# A minibinder against a VapC family toxin

The binder covers an exposed strand edge on a bacterial type II toxin-antitoxin VapC family toxin, along with nearby helices and loops. The first strand of the 65-residue binder pairs with that edge, and its first helix lies alongside. Every structure and binding outcome here is computed, not measured.

Target: MFAEVITYAELVEITESALQLRQAYIDYGVVTQKSMLDGLHVALASVAGCTMIVSWNFKHIVHFQKIPLYRAINVIKGYSQLDIYSPLEVINYEG

Starting binder: MKKFLKLVAKHLDTDEMIAQVRDRGETVDLIVFFKGRYEYAILPEDATEKEIGEALEKLKEKLQQ

Modelled complex:
Amino acid sequence: MFAEVITYAELVEITESALQLRQAYIDYGVVTQKSMLDGLHVALASVAGCTMIVSWNFKHIVHFQKIPLYRAINVIKGYSQLDIYSPLEVINYEG
Amino acid sequence: MKKFLKLVAKHLDTDEMIAQVRDRGETVDLIVFFKGRYEYAILPEDATEKEIGEALEKLKEKLQQ
Repeated sequence: MFAEVITYAELVEITESALQLRQAYIDYGVVTQKSMLDGLHVALASVAGCTMIVSWNFKHIVHFQKIPLYRAINVIKGYSQLDIYSPLEVINYEG
Repeated sequence: MKKFLKLVAKHLDTDEMIAQVRDRGETVDLIVFFKGRYEYAILPEDATEKEIGEALEKLKEKLQQ
């Protein structure tokens, strides 16, 4: 049985697309100098087709006003839905 | 998928750790970022909670080296 491994080429493509998506977040004003790395994490997850981000970072990632904006920009740029939750929301979810 | 998310949530120690979960169907990718570095694990979708927890602890050990 072979384990699948992400190739270097796939990693490079994901990174370049994520930088472009983060630039859109910057252009729309969701990401600023204070949140450049946090914006990249959201962009990486979006481009990679992740189902969910889980983080305690309430300031810049699990942020009430930013989450709907990230999701709207993702739709505009053609990326899938991405859920963004804190560990508390995930652990206490019953459904 | 629920067990993967539950174990990820339980294993995030600080606000400097960010987890991303990707469901590929037969496998699930777990990616953890810490201070600009990342590690990942690819697990079968039917992995046990023990196996998921062990994989997550190994990722965290690598990130802290």

Each mutant is built on the reference, the best design so far, and compared with it. Mutations always refer to the binder.

## The first helix and the paired strand

The first mutant combines K2→Q and A9→V. K2 grazes target Y93 and G95, while A9 nestles against target P87, V90 and I91. The predicted interaction suffers badly, and no reliable pose emerges. Valine may be too bulky here, though the two mutations cannot be separated.

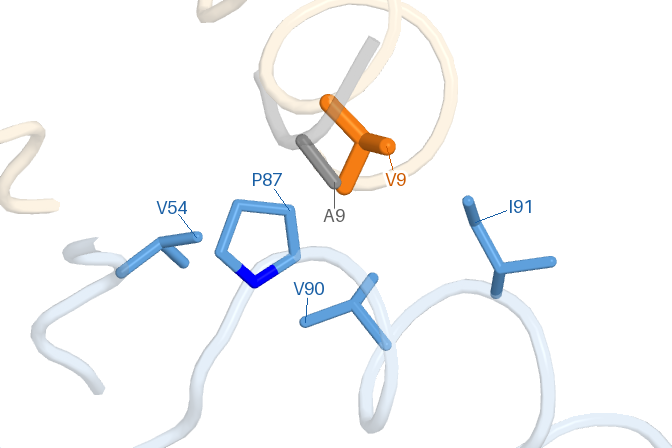
A9→V beside target P87, V90 and I91, with the old side chain gray, the new one orange and target residues blue. Dashes in these pictures mark polar contacts in a single prediction; the discussion ignores those that don't recur across predictions.

I18→S changes a strand residue resting on target H41, S55 and I61. It is worth a look because it impairs predicted binding. The complex has no dependable pose, perhaps because small, polar serine cannot supply isoleucine's packing.

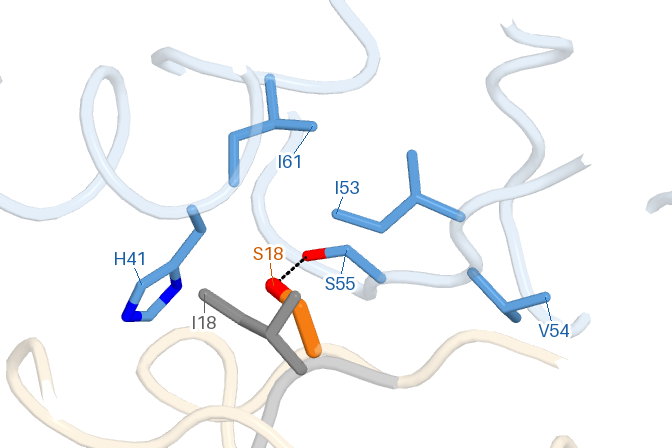
I18→S near target H41, S55 and I61.

K2→P comes with Q20→F. K2 is at the fringe of the site, while Q20 touches target A45 and hydrogen-bonds to the backbone of target H41. Predicted binding is better than that of the reference, and both mutations are kept. P2 makes no lasting contact, but F20 lies against target H41, A45 and I53, and binder I31 and Y40 reach target F2. Burying the ring is a plausible source of the gain, although proline may contribute.

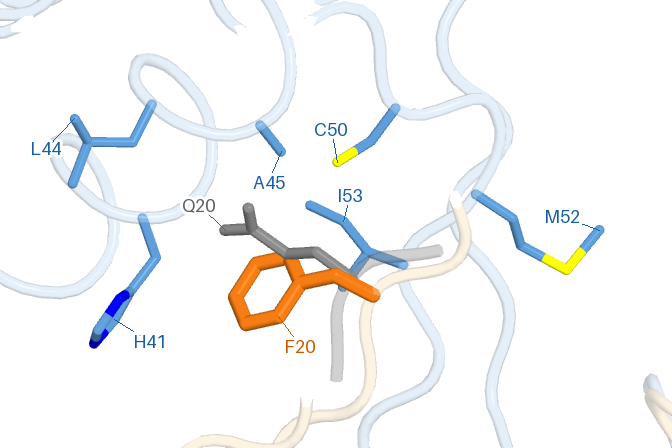
Q20→F among target H41, A45 and I53.

Next are V21→I and I31→L. V21 pairs through its backbone with target T51 and M52, and I31, on the second strand, touches target F2. Following these mutations, the binder is predicted to bind about as strongly as before, so the reference stays. I21 preserves the pairing and adds packing on target M52, while L31 meets target M1 instead. Both swaps conserve hydrophobic character, which may explain the tolerance.

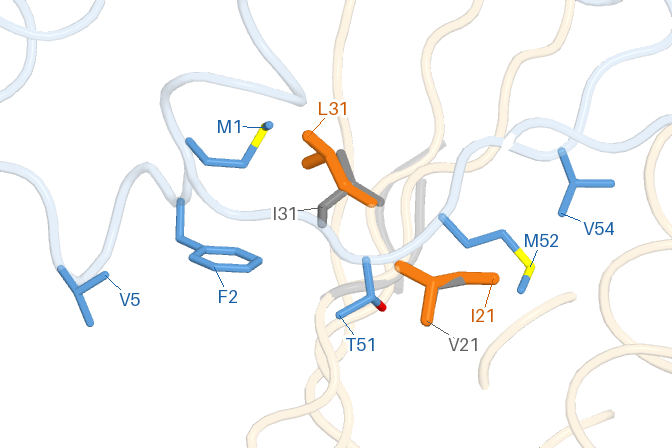
V21→I and I31→L with target M1, F2, T51 and M52.

## The loop after the helix and the face of the sheet

L12→Q alters a loop residue that sits on target V54 and P87 and makes a backbone hydrogen bond to target W56. After this mutation, the binder likely binds far more loosely. No convincing pose is found, suggesting that this nonpolar patch is a poor home for an amide.

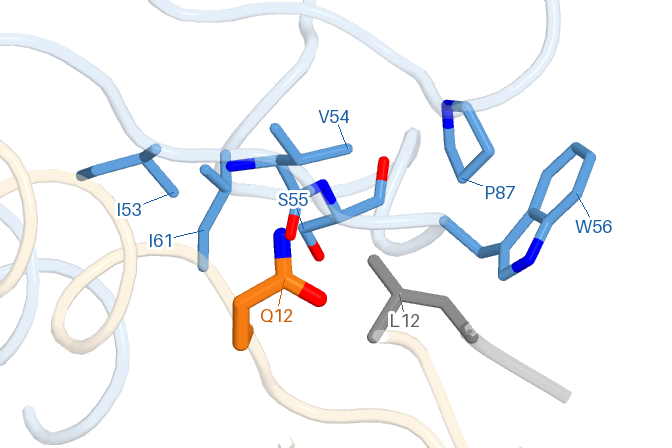
L12→Q laid onto the earlier design's pose, near target V54, W56 and P87.

Y38→Q replaces a third-strand tyrosine that hydrogen-bonds to target H41. The variant behaves as an improved binder in the prediction and becomes the reference. Q38 packs against target L11 and V12 and hydrogen-bonds to the latter's backbone. The pose shifts: binder F20 gains target V12 and L44, while binder K6 leaves target I91 and Y93. A slimmer side chain able to bond to exposed backbone seems to let the sheet settle against this target loop.

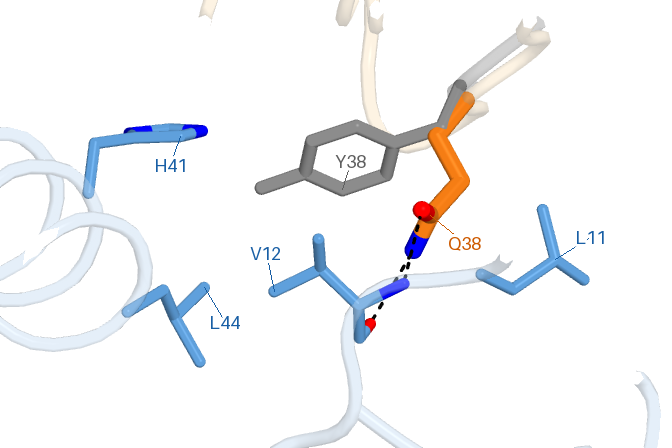
Y38→Q near target L11, V12 and H41.

K10→I is paired with D23→Q. K10 only brushes target I91, and D23 has a backbone hydrogen bond with target T51. The modelled interaction suffers greatly. Q23 retains that bond, but the binder adopts another pose, with I10 on target L11. The new hydrophobic side chain might favor a competing arrangement, but neither mutation is tested alone.

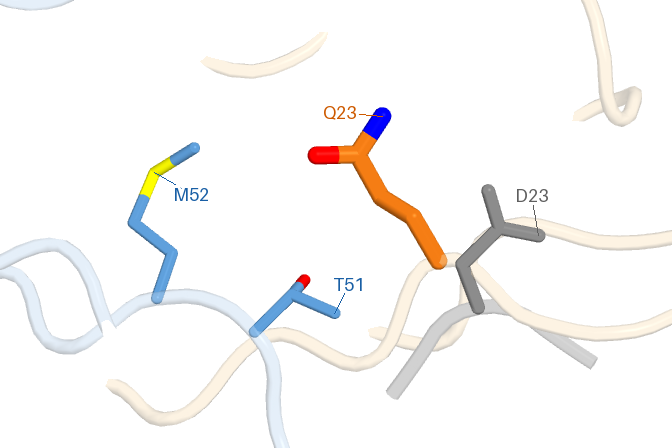
D23→Q beside target T51 and M52.

F20→H changes the ring now surrounded by target V12, H41, L44, A45, C50 and I53. It merits attention because it sharply impairs predicted binding. H20 hydrogen-bonds to the backbone of target H41 but loses target V12, L44 and C50, and binder I31 and F33 also let go of target V12. A smaller, polar ring apparently fills this pocket poorly, which supports a role for phenylalanine in the earlier gain.

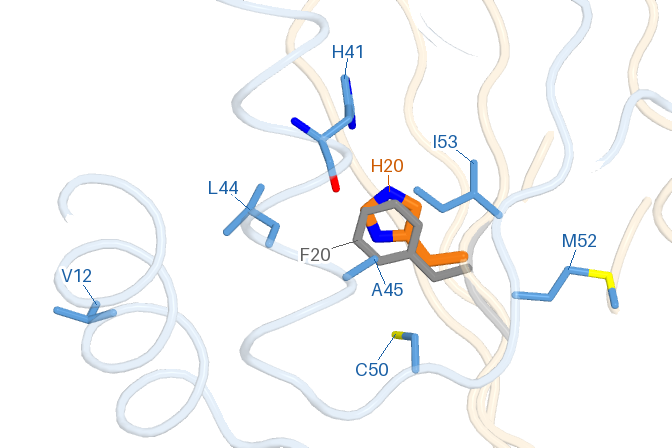
F20→H among target V12, H41, L44, A45, C50 and I53.

I18→Y returns to the residue lying on target H41 and I61. Computed binding is much worse than that of the reference. Tyrosine keeps that packing and adds hydrogen bonds to target D38 and N57, so the contacts alone do not explain the loss. Together with serine, it suggests a need for a medium-sized nonpolar side chain.

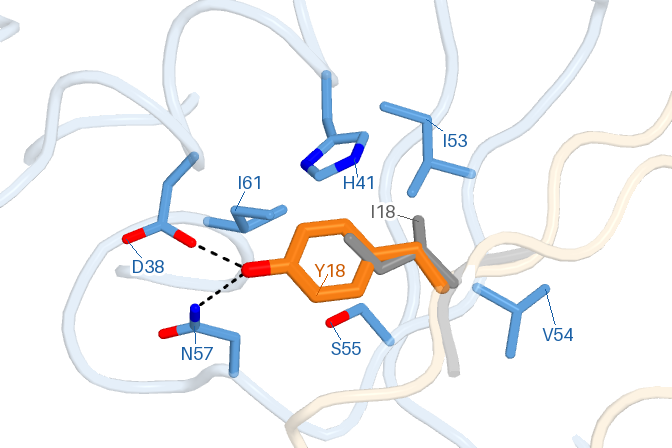
I18→Y near target D38, H41, N57 and I61.

E16→D shortens a loop residue with no persistent target contact. Following the mutation, predicted binding is about as strong as before, and the reference is unchanged. D16 also stays clear of the target and keeps the charge, so it probably disturbs little.

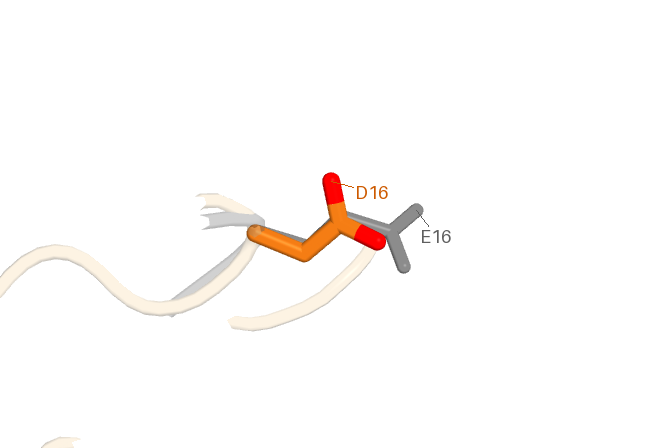
E16→D, with no target residue close enough to draw.

## The strand edge and its neighbors

V21→Y enlarges the residue whose backbone pairs with target T51 and M52. Afterwards, the binder likely binds much more loosely. Y21 still pairs and now touches target M52, but binder D23 loses its backbone hydrogen bond to target T51. Isoleucine was tolerated alongside I31→L, so the ring's bulk may be prying apart the end of the pairing.

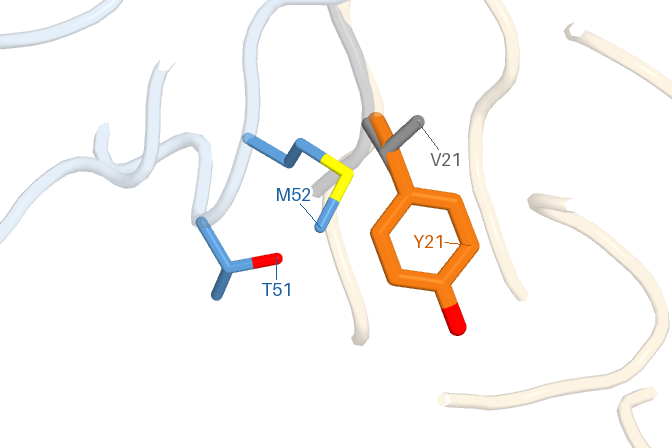
V21→Y beside target T51 and M52.

Q38→L replaces the glutamine that packs on target L11 and V12 and bonds to the V12 backbone. This variant is modelled as a compromised binder. L38 has no stable contact, and binder F20, I31 and F33 all lose target V12. Leucine cannot form a side-chain hydrogen bond, which is probably what holds the target loop close.

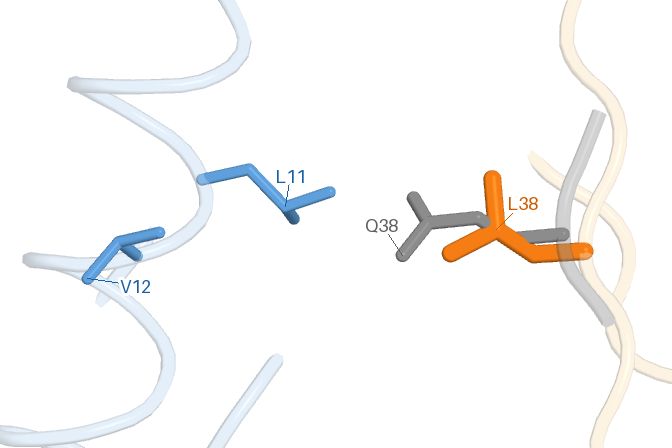
Q38→L near target L11 and V12.

L12→I and D15→I change the loop together. L12 contacts target V54, W56 and P87, and D15 leans on target W56. The predicted interaction suffers severely. In a different pose, both isoleucines pack on target W56, and position 12 loses target V54 and P87. Branching next to the backbone may distort the loop, though either mutation could be responsible.

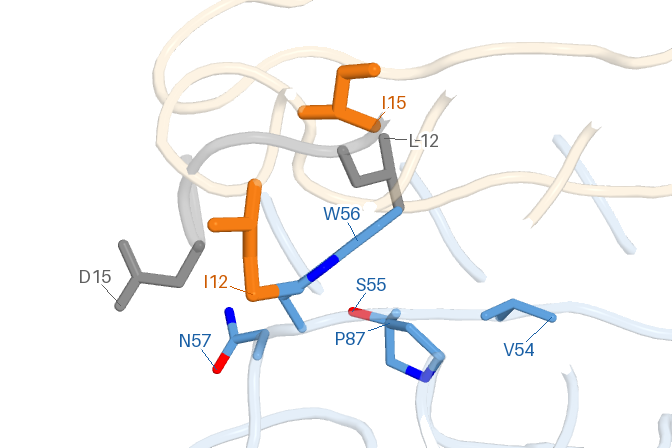
L12→I and D15→I around target V54, W56 and P87.

F33→E puts a charge where a second-strand ring covers target V12 and H41. It is of interest because it greatly impairs computed binding. E33 hydrogen-bonds to target H41, but the pose shifts. Binder A9, I18 and F20 lose target I91, I61 and V12, respectively, while the start of the helix finds new contacts. The polar bond seems a poor trade for hydrophobic cover.

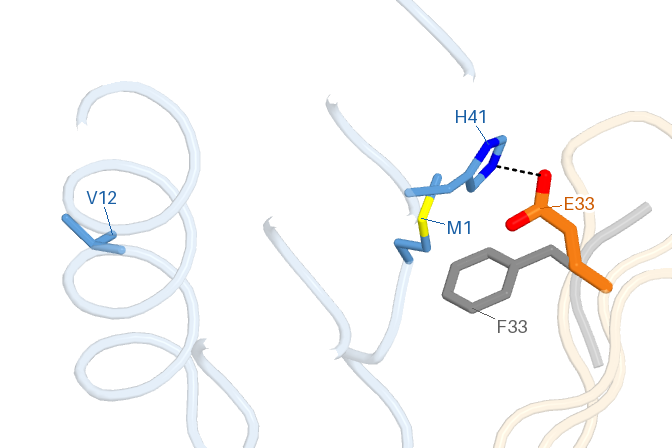
F33→E near target V12 and H41.

## The binder's loops and first strand

R24→Q removes a charge from a loop residue with no sustained target contact. Predicted binding is better than that of the reference, and the mutation is carried forward. Q24 makes no steady contact either, but binder D29 and I31 now reach target L11, and binder Q38 reaches target E10. The effect appears indirect, and its cause is unclear.

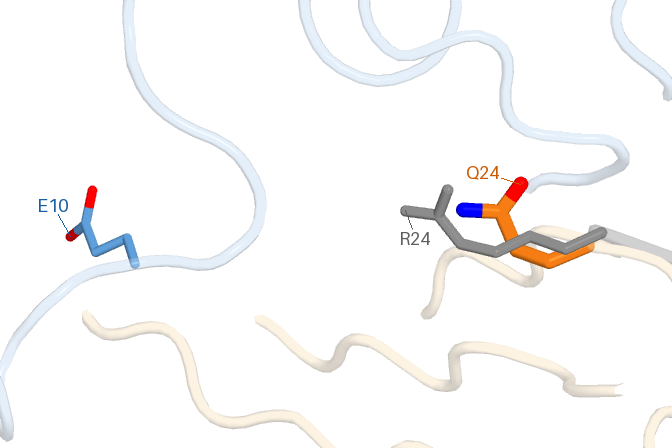
R24→Q with target E10.

L12→M revisits the leucine that packs on target V54 and P87 and bonds through its backbone to target W56. Following this mutation, the binder is expected to bind far more weakly. The pose changes, leaving M12 on target H41. Given the glutamine and isoleucine mutants, leucine's shape seems to matter as well as its hydrophobicity.

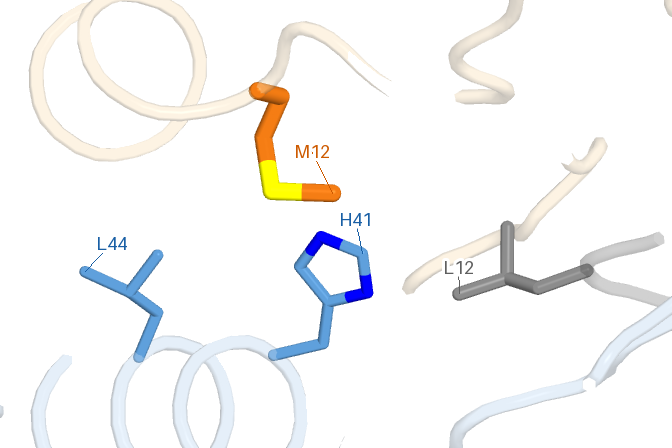
L12→M near target H41 and L44, with the old binder laid onto the new pose.

D15→S accompanies F20→R. D15 rests on target W56, and F20 fills the pocket between target V12, H41, L44, A45, C50 and I53. After these mutations, the binder likely binds much more loosely, and no trustworthy pose is obtained. Burying a charge at position 20 is a probable cause, consistent with histidine there, but serine's share is unknown.

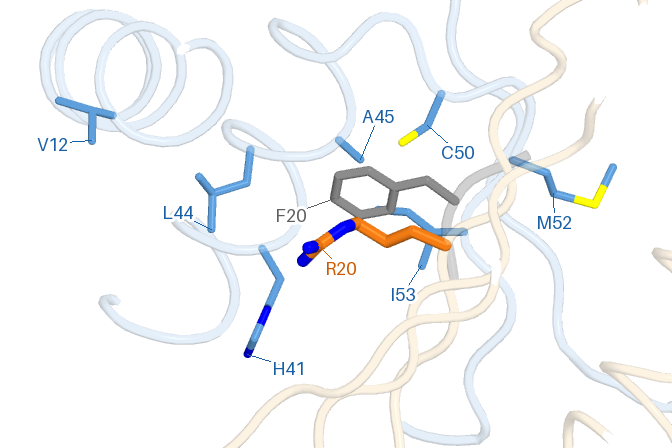
F20→R among target V12, H41, L44, A45, C50 and I53.

## What the target wants

The best design carries K2→P, Q20→F, R24→Q and Y38→Q. It has a confidently modelled interface and is predicted to bind far better than the starting binder.

Final binder: MPKFLKLVAKHLDTDEMIAFVRDQGETVDLIVFFKGRQEYAILPEDATEKEIGEALEKLKEKLQQ

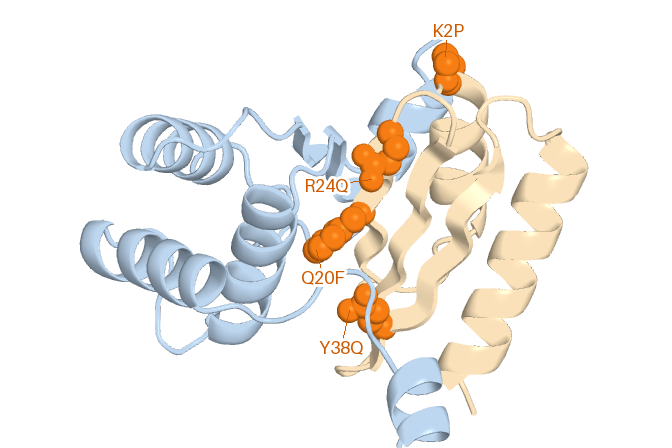
The final complex, with the target pale blue, the binder pale orange and side chains that differ from the start as orange spheres.

The predictions favor backbone pairing of binder A19, V21 and D23 with target V54, M52 and T51, with a compact aliphatic side chain at binder position 21. Around this edge they favor fitted hydrophobic residues: binder F20 in the pocket lined by target L44, A45 and I53, binder I18 on target H41 and I61, binder L12 on target V54 and P87, and binder F33 over target V12 and H41. Binder A9 is probably best left small, though that evidence comes from a double mutant.

At binder position 38, they favor glutamine, which can hydrogen-bond to the backbone of target L11 and V12. Glutamine is also preferred to arginine at binder position 24, away from direct contact. The changes to avoid are polar or charged replacements at the binder's hydrophobic anchors, tyrosine at 18 or 21, and reshaping L12. In these models, a new hydrogen bond does not make up for lost hydrophobic fit.